# A nanobody against a Streptomyces SH3b domain-containing protein

The target, an SH3b domain-containing protein from Streptomyces: MLRTIKAAGVAAAAALALTGFAAAPASAAALHTGGYLDCDLYSVDAWGSGYTPGQTIVVHHLGDFTPAQDTLVVEADGTWYVDDRPFSGWAYTVEVRDTQGNVLDSQWIHQCGIW

The starting nanobody (VHH): QVQLVESGGGLVQAGGSLRLSCAASRRTPIILMVAWFRQAPGKEREFVAKIKSRRGITTYGDSVKGRFTISRDNAEYLVYLQMDSLKPEDTAVYYCAAFALIRTESGLRLEEYWGQGTQVTVSS

Here is the predicted structure of the unmutated complex.
């Protein structure tokens, strides 16, 4: 499974408490959330870094007529990736929530990718 | 750092076929998509074909639709451009390009990579 790498993200970082034996609560790591809107192929990609390893997140793909979401577990390196999700729209917002509905981060992708 | 290497170019008669290959020469991060572009002398670079990495969804430039096929081999990180029914107008340098997510000190970043190009010459 390939790792994901992010676009420059939003300054609004959340302080995250680490789970597991190896970590005290870490100092706040900046959350980075990115996305790509492919208007030719009617798809999106979304990714993140600096998230809590092992956290279950819900990624909301906003801006489509048929809203969609993906539930996934953040990888051990604090990253996550949604590859090639069908999407029909002209603007795309990636909104990441925890399982309690709290918004962790969001990123607006205001135009189609240039390819 | 990712490097893309094209191969398979050459001289072919009109009506013939060639298959181009695009390979990563280093450990490859997540590739969102791969595309082929071409440029003939004195002309602007022209989109040829692209393929989404996960689902293999493809699209083509109008001038090659129905004659060219882009495909991939996920196990080897290889993308192919099968060019059939070649015309003299297809003569160009063909470039492979990719959008890939790479890990940086500040997290994941989307980066654009280009190969050096491979010459295709179609004689009449």
């Amino acid at each position: 499974m390939l790792r994901t790498i992010k676009a420059a993200g939003v300054a609004a970082a959340a302080a995250l408490a680490l789970t597991g034996f190896a970590a005290a609560p870490a100092s706040a790591a900046a959350l980075h959330t990115g996305g790509y809107l492919d208007c030719d192929l009617y798809s999106v990609d979304a990714w993140g870094s600096g998230y809590t390893p092992g956290q279950t997140i819900v990624v909301h793909h906003l801006g489509d007529f048929t809203p969609a979401q993906d539930t996934l577990v953040v990888e051990a390196d604090g990253t996550w990736y949604v590859d090639d999700r069908p999407f029909s729209g002209w603007a795309y917002t990636v909104e990441v929530r925890d399982t309690q509905g709290n918004v962790l981060d969001s990123q607006w992708i205001h135009q189609c990718g240039i390819w | 750092q990712v490097q893309l290497v094209e191969s398979g170019g050459g001289l072919v008669q009109a009506g013939g076929s060639l298959r181009l290959s695009c390979a990563a020469s280093r450990r490859t991060p997540i590739i969102l998509m791969v595309a082929w572009f071409r440029q003939a002398p004195g002309k602007e670079r022209e989109f040829v074909a692209k393929i989404k990495s996960r689902r293999g969804i493809t699209t083509y430039g109008d001038s090659v639709k129905g004659r060219f096929t882009i495909s991939r081999d996920n196990a080897e990180y290889l993308v192919y451009l099968q060019m059939d029914s070649l015309k003299p107008e297809d003569t160009a340098v063909y470039y492979c390009a990719a959008f890939a997510l790479i890990r940086t000190e500040s997290g994941l970043r989307l980066e654009e990579y280009w190969g050096q190009g491979t010459q295709v010459t179609v004689s009449s």

The site lay mostly on the target's strands and had two characters. An acidic patch of D38, D40, D45, D83 and D84, with L41 alongside, faced the lysines and arginines of the nanobody's CDR2 loop. The target's aromatic Y36, W47, Y81 and W115 met mostly hydrophobic side chains from CDR1 and CDR3.

All structures and binding changes described here were predicted by computation, not observed in experiments. Each candidate was made from the current lead, the best design up to that point. Mutations were always in the nanobody, and numbering runs sequentially along each chain rather than by an antibody scheme.

## The acidic patch and its rim

The first candidate changed R to N at position 55, A to L at 98 and R to A at 109. R55 had held target D84 through a salt bridge and backbone hydrogen bonds and rested against target P86. A98 only grazed target W115, and R109 had no steady partner. Predicted binding was greatly reduced, and the nanobody could not be placed reliably. Losing the charge at 55 was the likeliest cause, though it was not tested alone.

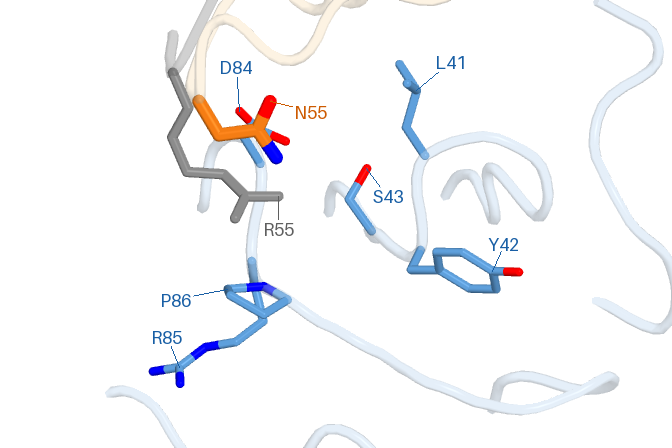
R to N at position 55, overlaid on the earlier pose, with the old side chain gray, the new one orange and target residues including D84 and P86 blue. The close-ups each come from a single predicted structure, whose polar contacts are dashed; the text follows the consensus of the predictions, so the two can differ.

Next came I to R at position 30, M to F at 33 and K to R at 52. I30 had touched target Y81, and M33 target Y36 and W115, while K52 paired with target D45 and lay against L41 and D84. The predicted gain was large, and this became the current lead. In a shifted pose, R52 bridged target D38, D45 and D84, and R30 kept target Y81 while adding a salt bridge to D83. F33 stayed on target Y36, and several contacts with W115 disappeared. Arginine's broad charged group can serve several carboxylates at once, which probably helped, but the three mutations shared the credit.

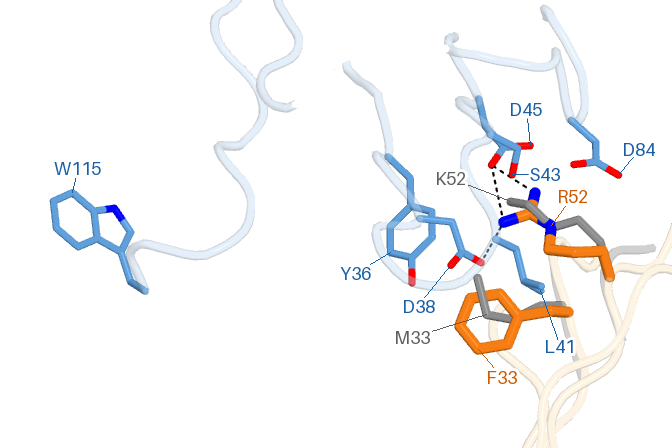
K to R at position 52 and M to F at 33, with target Y36, D38, D45 and D84.

I to F at position 57 was then paired with L to A at 110. I57 had leaned on target L41, and L110 on target Y36 and W47. Computed binding went up, and both mutations were carried forward. F57 still met target L41, and A110 kept only W47. Nanobody F99 picked up target Y36, while S106 lost a backbone hydrogen bond to target H32. The ring at 57 may have covered the leucine better, but the contacts offered no clear explanation.

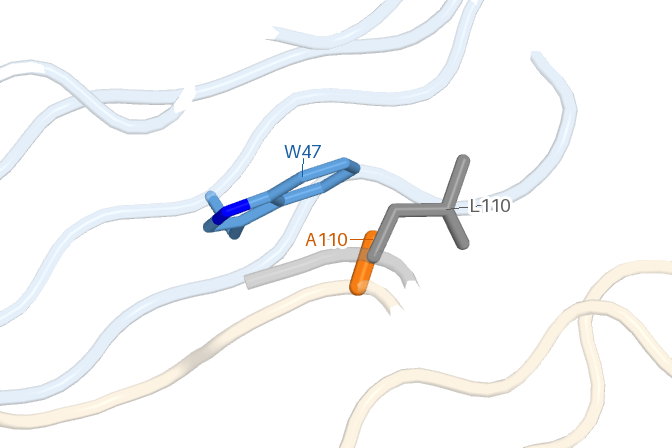
L to A at position 110 beside target W47, with the old binder overlaid on the new pose.

Another candidate combined L to F at position 32, R to G at 55 and R to K at 103. L32 had sat against target D45, while R55 and R103 made salt bridges to target D84 and D77. It scored far below the current lead and had no dependable pose. Removing R55 was again a plausible cause, although a ring at 32 could also have crowded the interface.

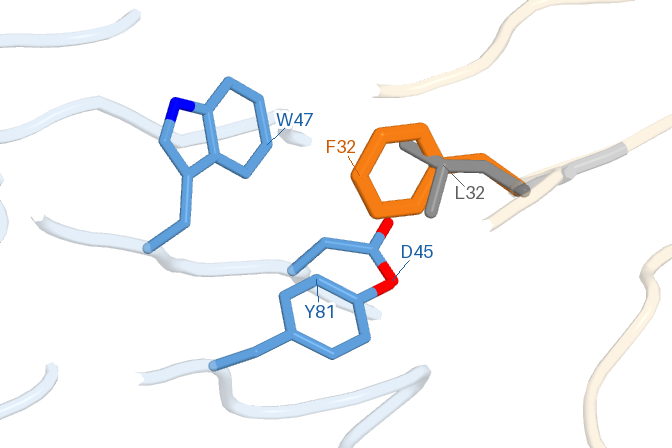
L to F at position 32, overlaid on the earlier pose near target D45, W47 and Y81.

## The aromatic face

F to Y at position 33 came with L to Q at 101 and A to G at 110. F33 had contacted target I5 and Y36, L101 target W47 and Y81, and A110 target W47. The modelled interaction got much weaker, with no convincing placement. All three mutations reduced hydrophobic character, which probably suited these aromatic partners poorly.

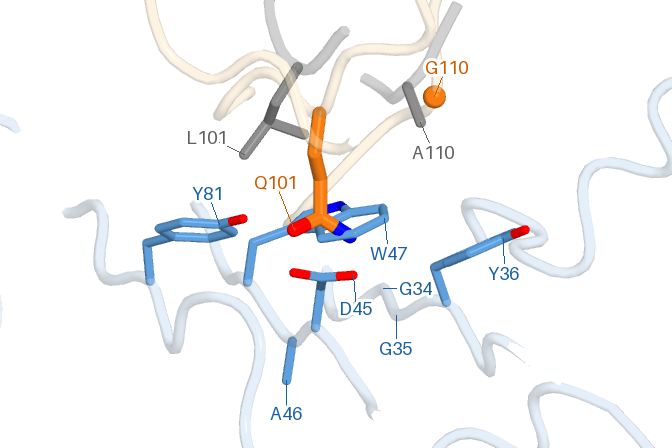
L to Q at position 101 and A to G at 110, overlaid on the earlier pose near target Y36, W47 and Y81.

The following candidate joined S to T at position 106 with A to G at 110. S106 had only brushed target H32 and S49, and A110 lay on target W47. Predicted binding was essentially unchanged, so the current lead stayed. T106 remained peripheral, and as G110 drew away from target W47, nanobody F99 gained contact with it. The glycine alone therefore seemed unlikely to explain the previous loss.

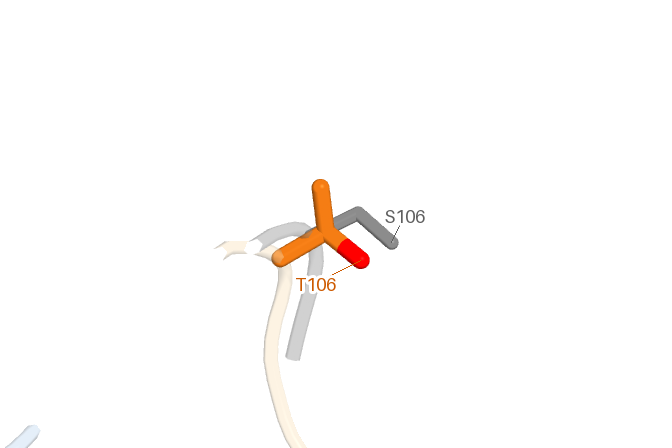
S to T at position 106, with no target residue near enough to be drawn.

Three aromatics went in together: L to W at position 101, R to Y at 103 and L to F at 108. Both leucines had touched target W47, with L101 also reaching Y81 and L108 reaching T79 and, through its backbone, S49. R103 had paired with target D77. Computed binding fell sharply, leaving no trustworthy pose. The rings may have been too bulky for the leucines' places, and tyrosine could not replace the salt bridge.

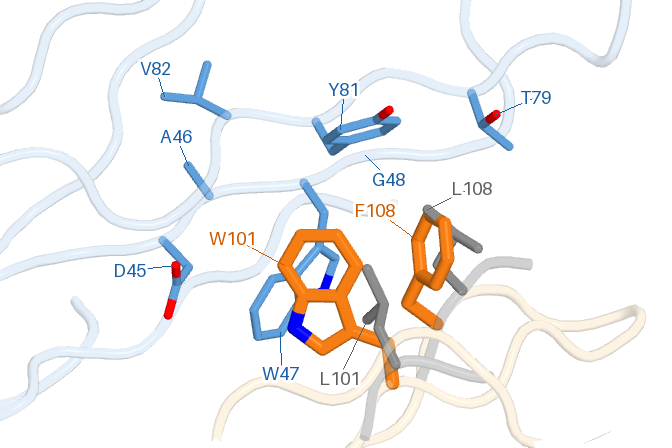
L to F at position 108 and L to W at 101, with target W47, T79 and Y81.

Then came L to I at position 32, F to A at 33 and F to R at 99. L32 had met target D45, both phenylalanines had met target Y36, and F33 also touched target I5. Predicted binding was reduced. The pose moved, putting I32 on target Y36 and W47 and R99 on target Y36 and W115, while A33 scarcely reached W115. Nanobody R55 lost its salt bridge to target D84, suggesting that packing here helped to align CDR2.

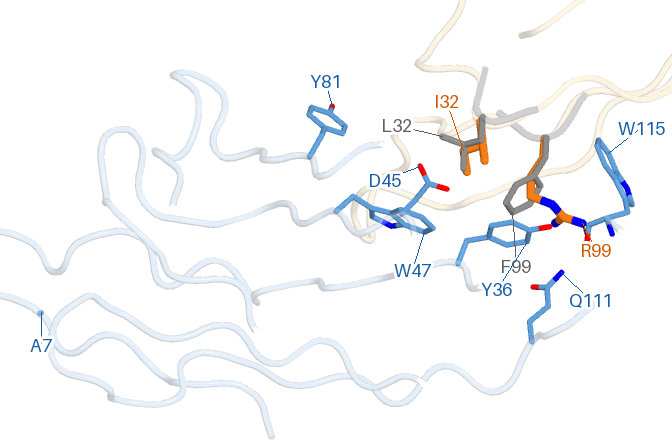
L to I at position 32 and F to R at 99, with target Y36, W47 and W115.

## Between the acids and the aromatics

A related candidate repeated L to I at position 32 and F to R at 99, this time with R to Y at 52. L32 and F99 had touched target D45 and Y36 respectively, and R52 had bridged target D38, D45 and D84. The predicted loss was large, and no pose was reliable. The steeper fall pointed toward position 52, where a neutral ring could not balance the clustered acids, though the two candidates also differed at 33.

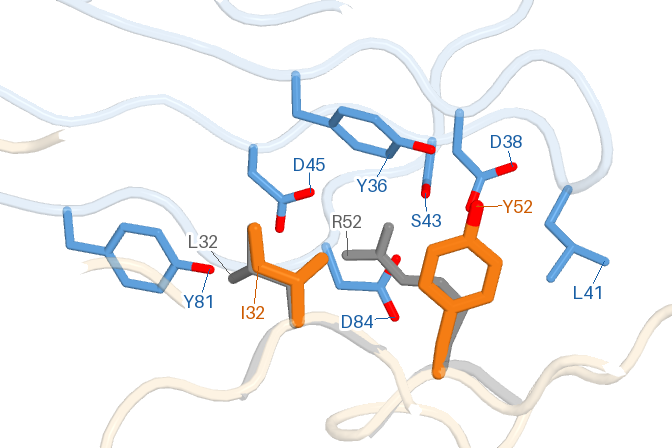
R to Y at position 52 and L to I at 32, overlaid on the earlier pose near target D38, D45 and D84.

T to S at position 59, L to K at 101 and S to Y at 106 followed. T59 had rested on target L41 and L101 on target W47 and Y81, with S106 at the margin. This candidate scored far below the current lead, and its placement was uncertain. A charge in the hydrophobic seat at 101 was a reasonable suspect, without clearing the other mutations.

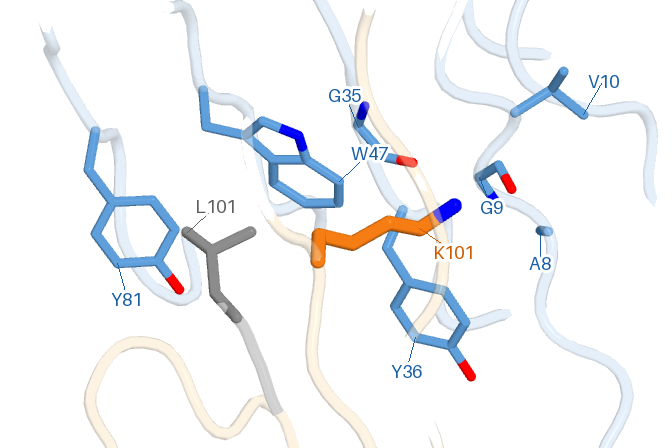
L to K at position 101, overlaid on the earlier pose near target Y36, W47 and Y81.

The next set was V to T at position 34, R to K at 54 and R to E at 109. Only R54 had a steady contact, lying against target D83 without a salt bridge. The modelled interaction got stronger, and all three entered the current lead. K54 formed that salt bridge and also touched target D84, while T34 and E109 found no regular partner. Better charge pairing was the simplest reading, although indirect effects of the other two remained possible.

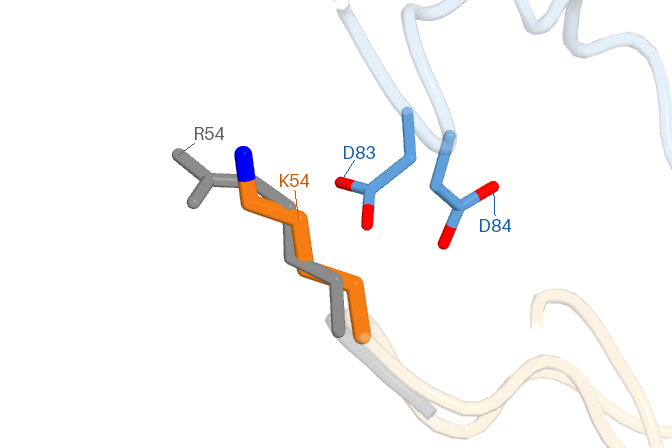
R to K at position 54, with target D83 and D84.

## The loops over target Y36, D84 and W47

F to A at position 33 was combined with T to P at 58 and E to Y at 111. F33 had covered target Y36, whereas T58 and E111 only skimmed target L41 and K6. Computed binding dropped steeply. The pose shifted, A33 settled on target W115, and neither P58 nor Y111 made steady contact. Nanobody R55 lost its salt bridge to target D84 and its contact with P86. This echoed the earlier alanine at 33, though proline may also have distorted CDR2.

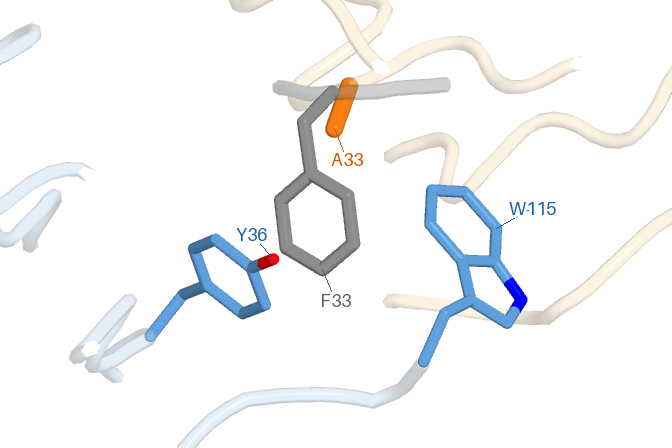
F to A at position 33, with target Y36 and W115.

Another candidate carried R to M at position 30, R to H at 55 and Y to D at 113. R30 had engaged target Y81 and D83, R55 target D84 and P86, and Y113 nothing consistently. Predicted binding was much reduced. M30 still touched target Y81 and H55 kept a backbone hydrogen bond to target D84, but both salt bridges were gone. Those charges probably mattered, and new contacts with target W115 did not compensate.

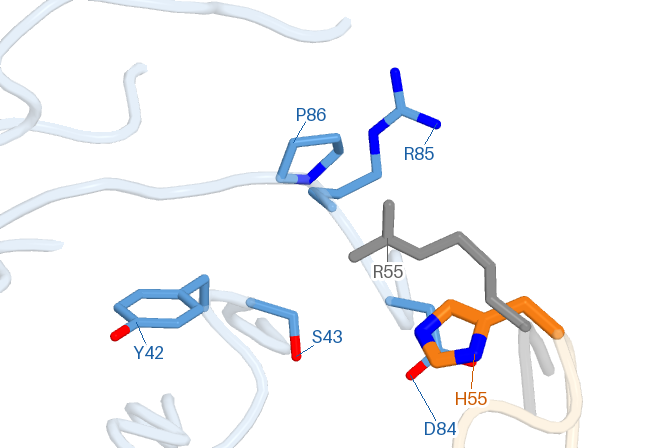
R to H at position 55, with target D84, R85 and P86.

R to Y at position 52 returned alongside K to R at 54 and R to K at 103. R52 had held the target's aspartate cluster, K54 target D83, and R103 target D77 and T79. The result was a large predicted loss, without a credible pose. Since earlier leads had tolerated arginine at 54 and lysine kept the charge at 103, suspicion fell mainly on the tyrosine.

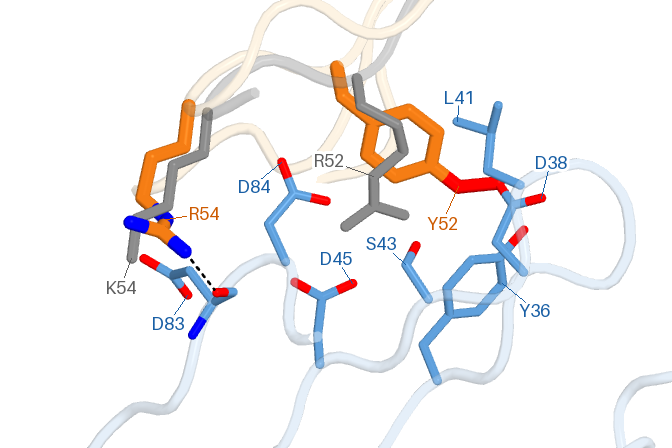
R to Y at position 52 and K to R at 54, with target D38, D45, D83 and D84.

F to N at position 33 came with T to E at 104 and Y to E at 113. Only F33 had a steady partner, target Y36. The modelled interaction became far weaker. As the pose shifted, N33 lay against target W115 instead. Loss of the ring may have unseated the loop, and extra negative charge could have been unfavorable near an acidic target.

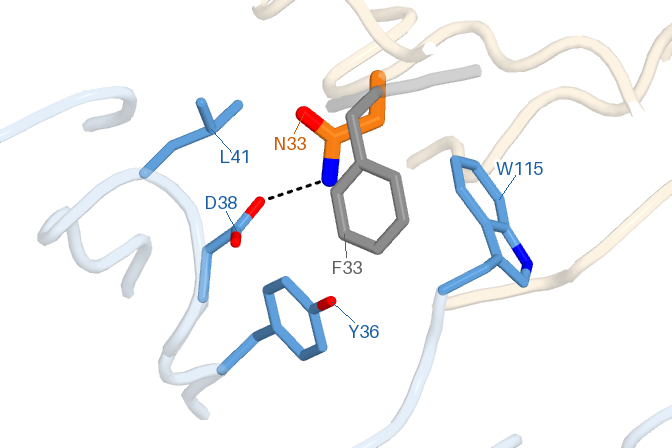
F to N at position 33, with target Y36, D38, L41 and W115.

R to I at position 52 was paired with G to D at 107. R52 had bridged target D38, D45 and D84, while G107 just reached target S49. Computed binding went far down, and no pose could be trusted. Isoleucine, like tyrosine, offered the aspartates no countercharge, which probably contributed, though replacing glycine might also have strained CDR3.

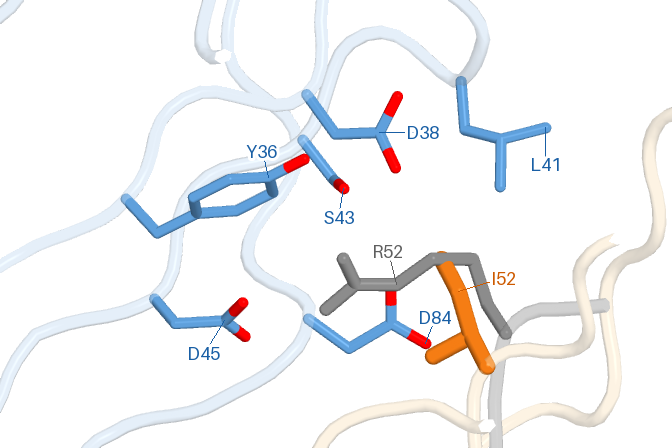
R to I at position 52, with target D38, L41, D45 and D84.

L to H at position 32, L to Q at 108 and A to K at 110 were tried together. L32 had adjoined target D45, L108 target W47, T79 and S49, and A110 target W47. The candidate scored far below the current lead and lacked a reliable pose. Polar side chains probably made poor replacements for the hydrocarbon around the target's tryptophan.

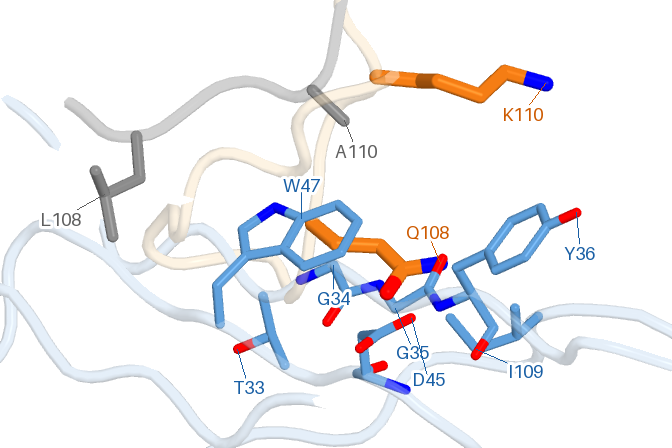
L to Q at position 108 and A to K at 110, overlaid on the earlier pose near target Y36, D45 and W47.

## The interface as a whole

The best design was the lead that acquired T34, K54 and E109 on top of R30, F33, R52, F57 and A110. Its predicted binding was far better than the start's, and its interface was confidently modelled.

Its sequence: QVQLVESGGGLVQAGGSLRLSCAASRRTPRILFTAWFRQAPGKEREFVAKIRSKRGFTTYGDSVKGRFTISRDNAEYLVYLQMDSLKPEDTAVYYCAAFALIRTESGLEAEEYWGQGTQVTVSS

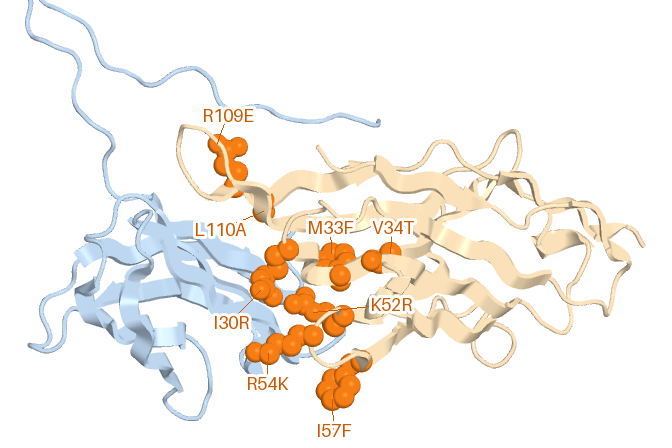
The final complex, with the target pale blue, the nanobody pale orange and side chains that differ from the start as orange spheres.

The predictions favored positive side chains across the acidic patch. Nanobody R52 sat among target D38, D45 and D84, supported by K50 at target D38 and D40, R55 at target D84, and R30 and K54 at target D83. Farther along, R103 paired with target D77. The rest of the site favored hydrophobic side chains of fitting size: F33 and F99 on target Y36, L101 and L108 on target W47, and F57 on target L41.

Because mutations came in groups, the lessons for single positions remained inferences. With that caution, the predictions argued against neutralizing 52 or 55, shrinking 33, and putting polar or bulky aromatic residues at 101 or 108. They also gave no reason to pursue target W115, since every candidate that gained contact there scored below its lead.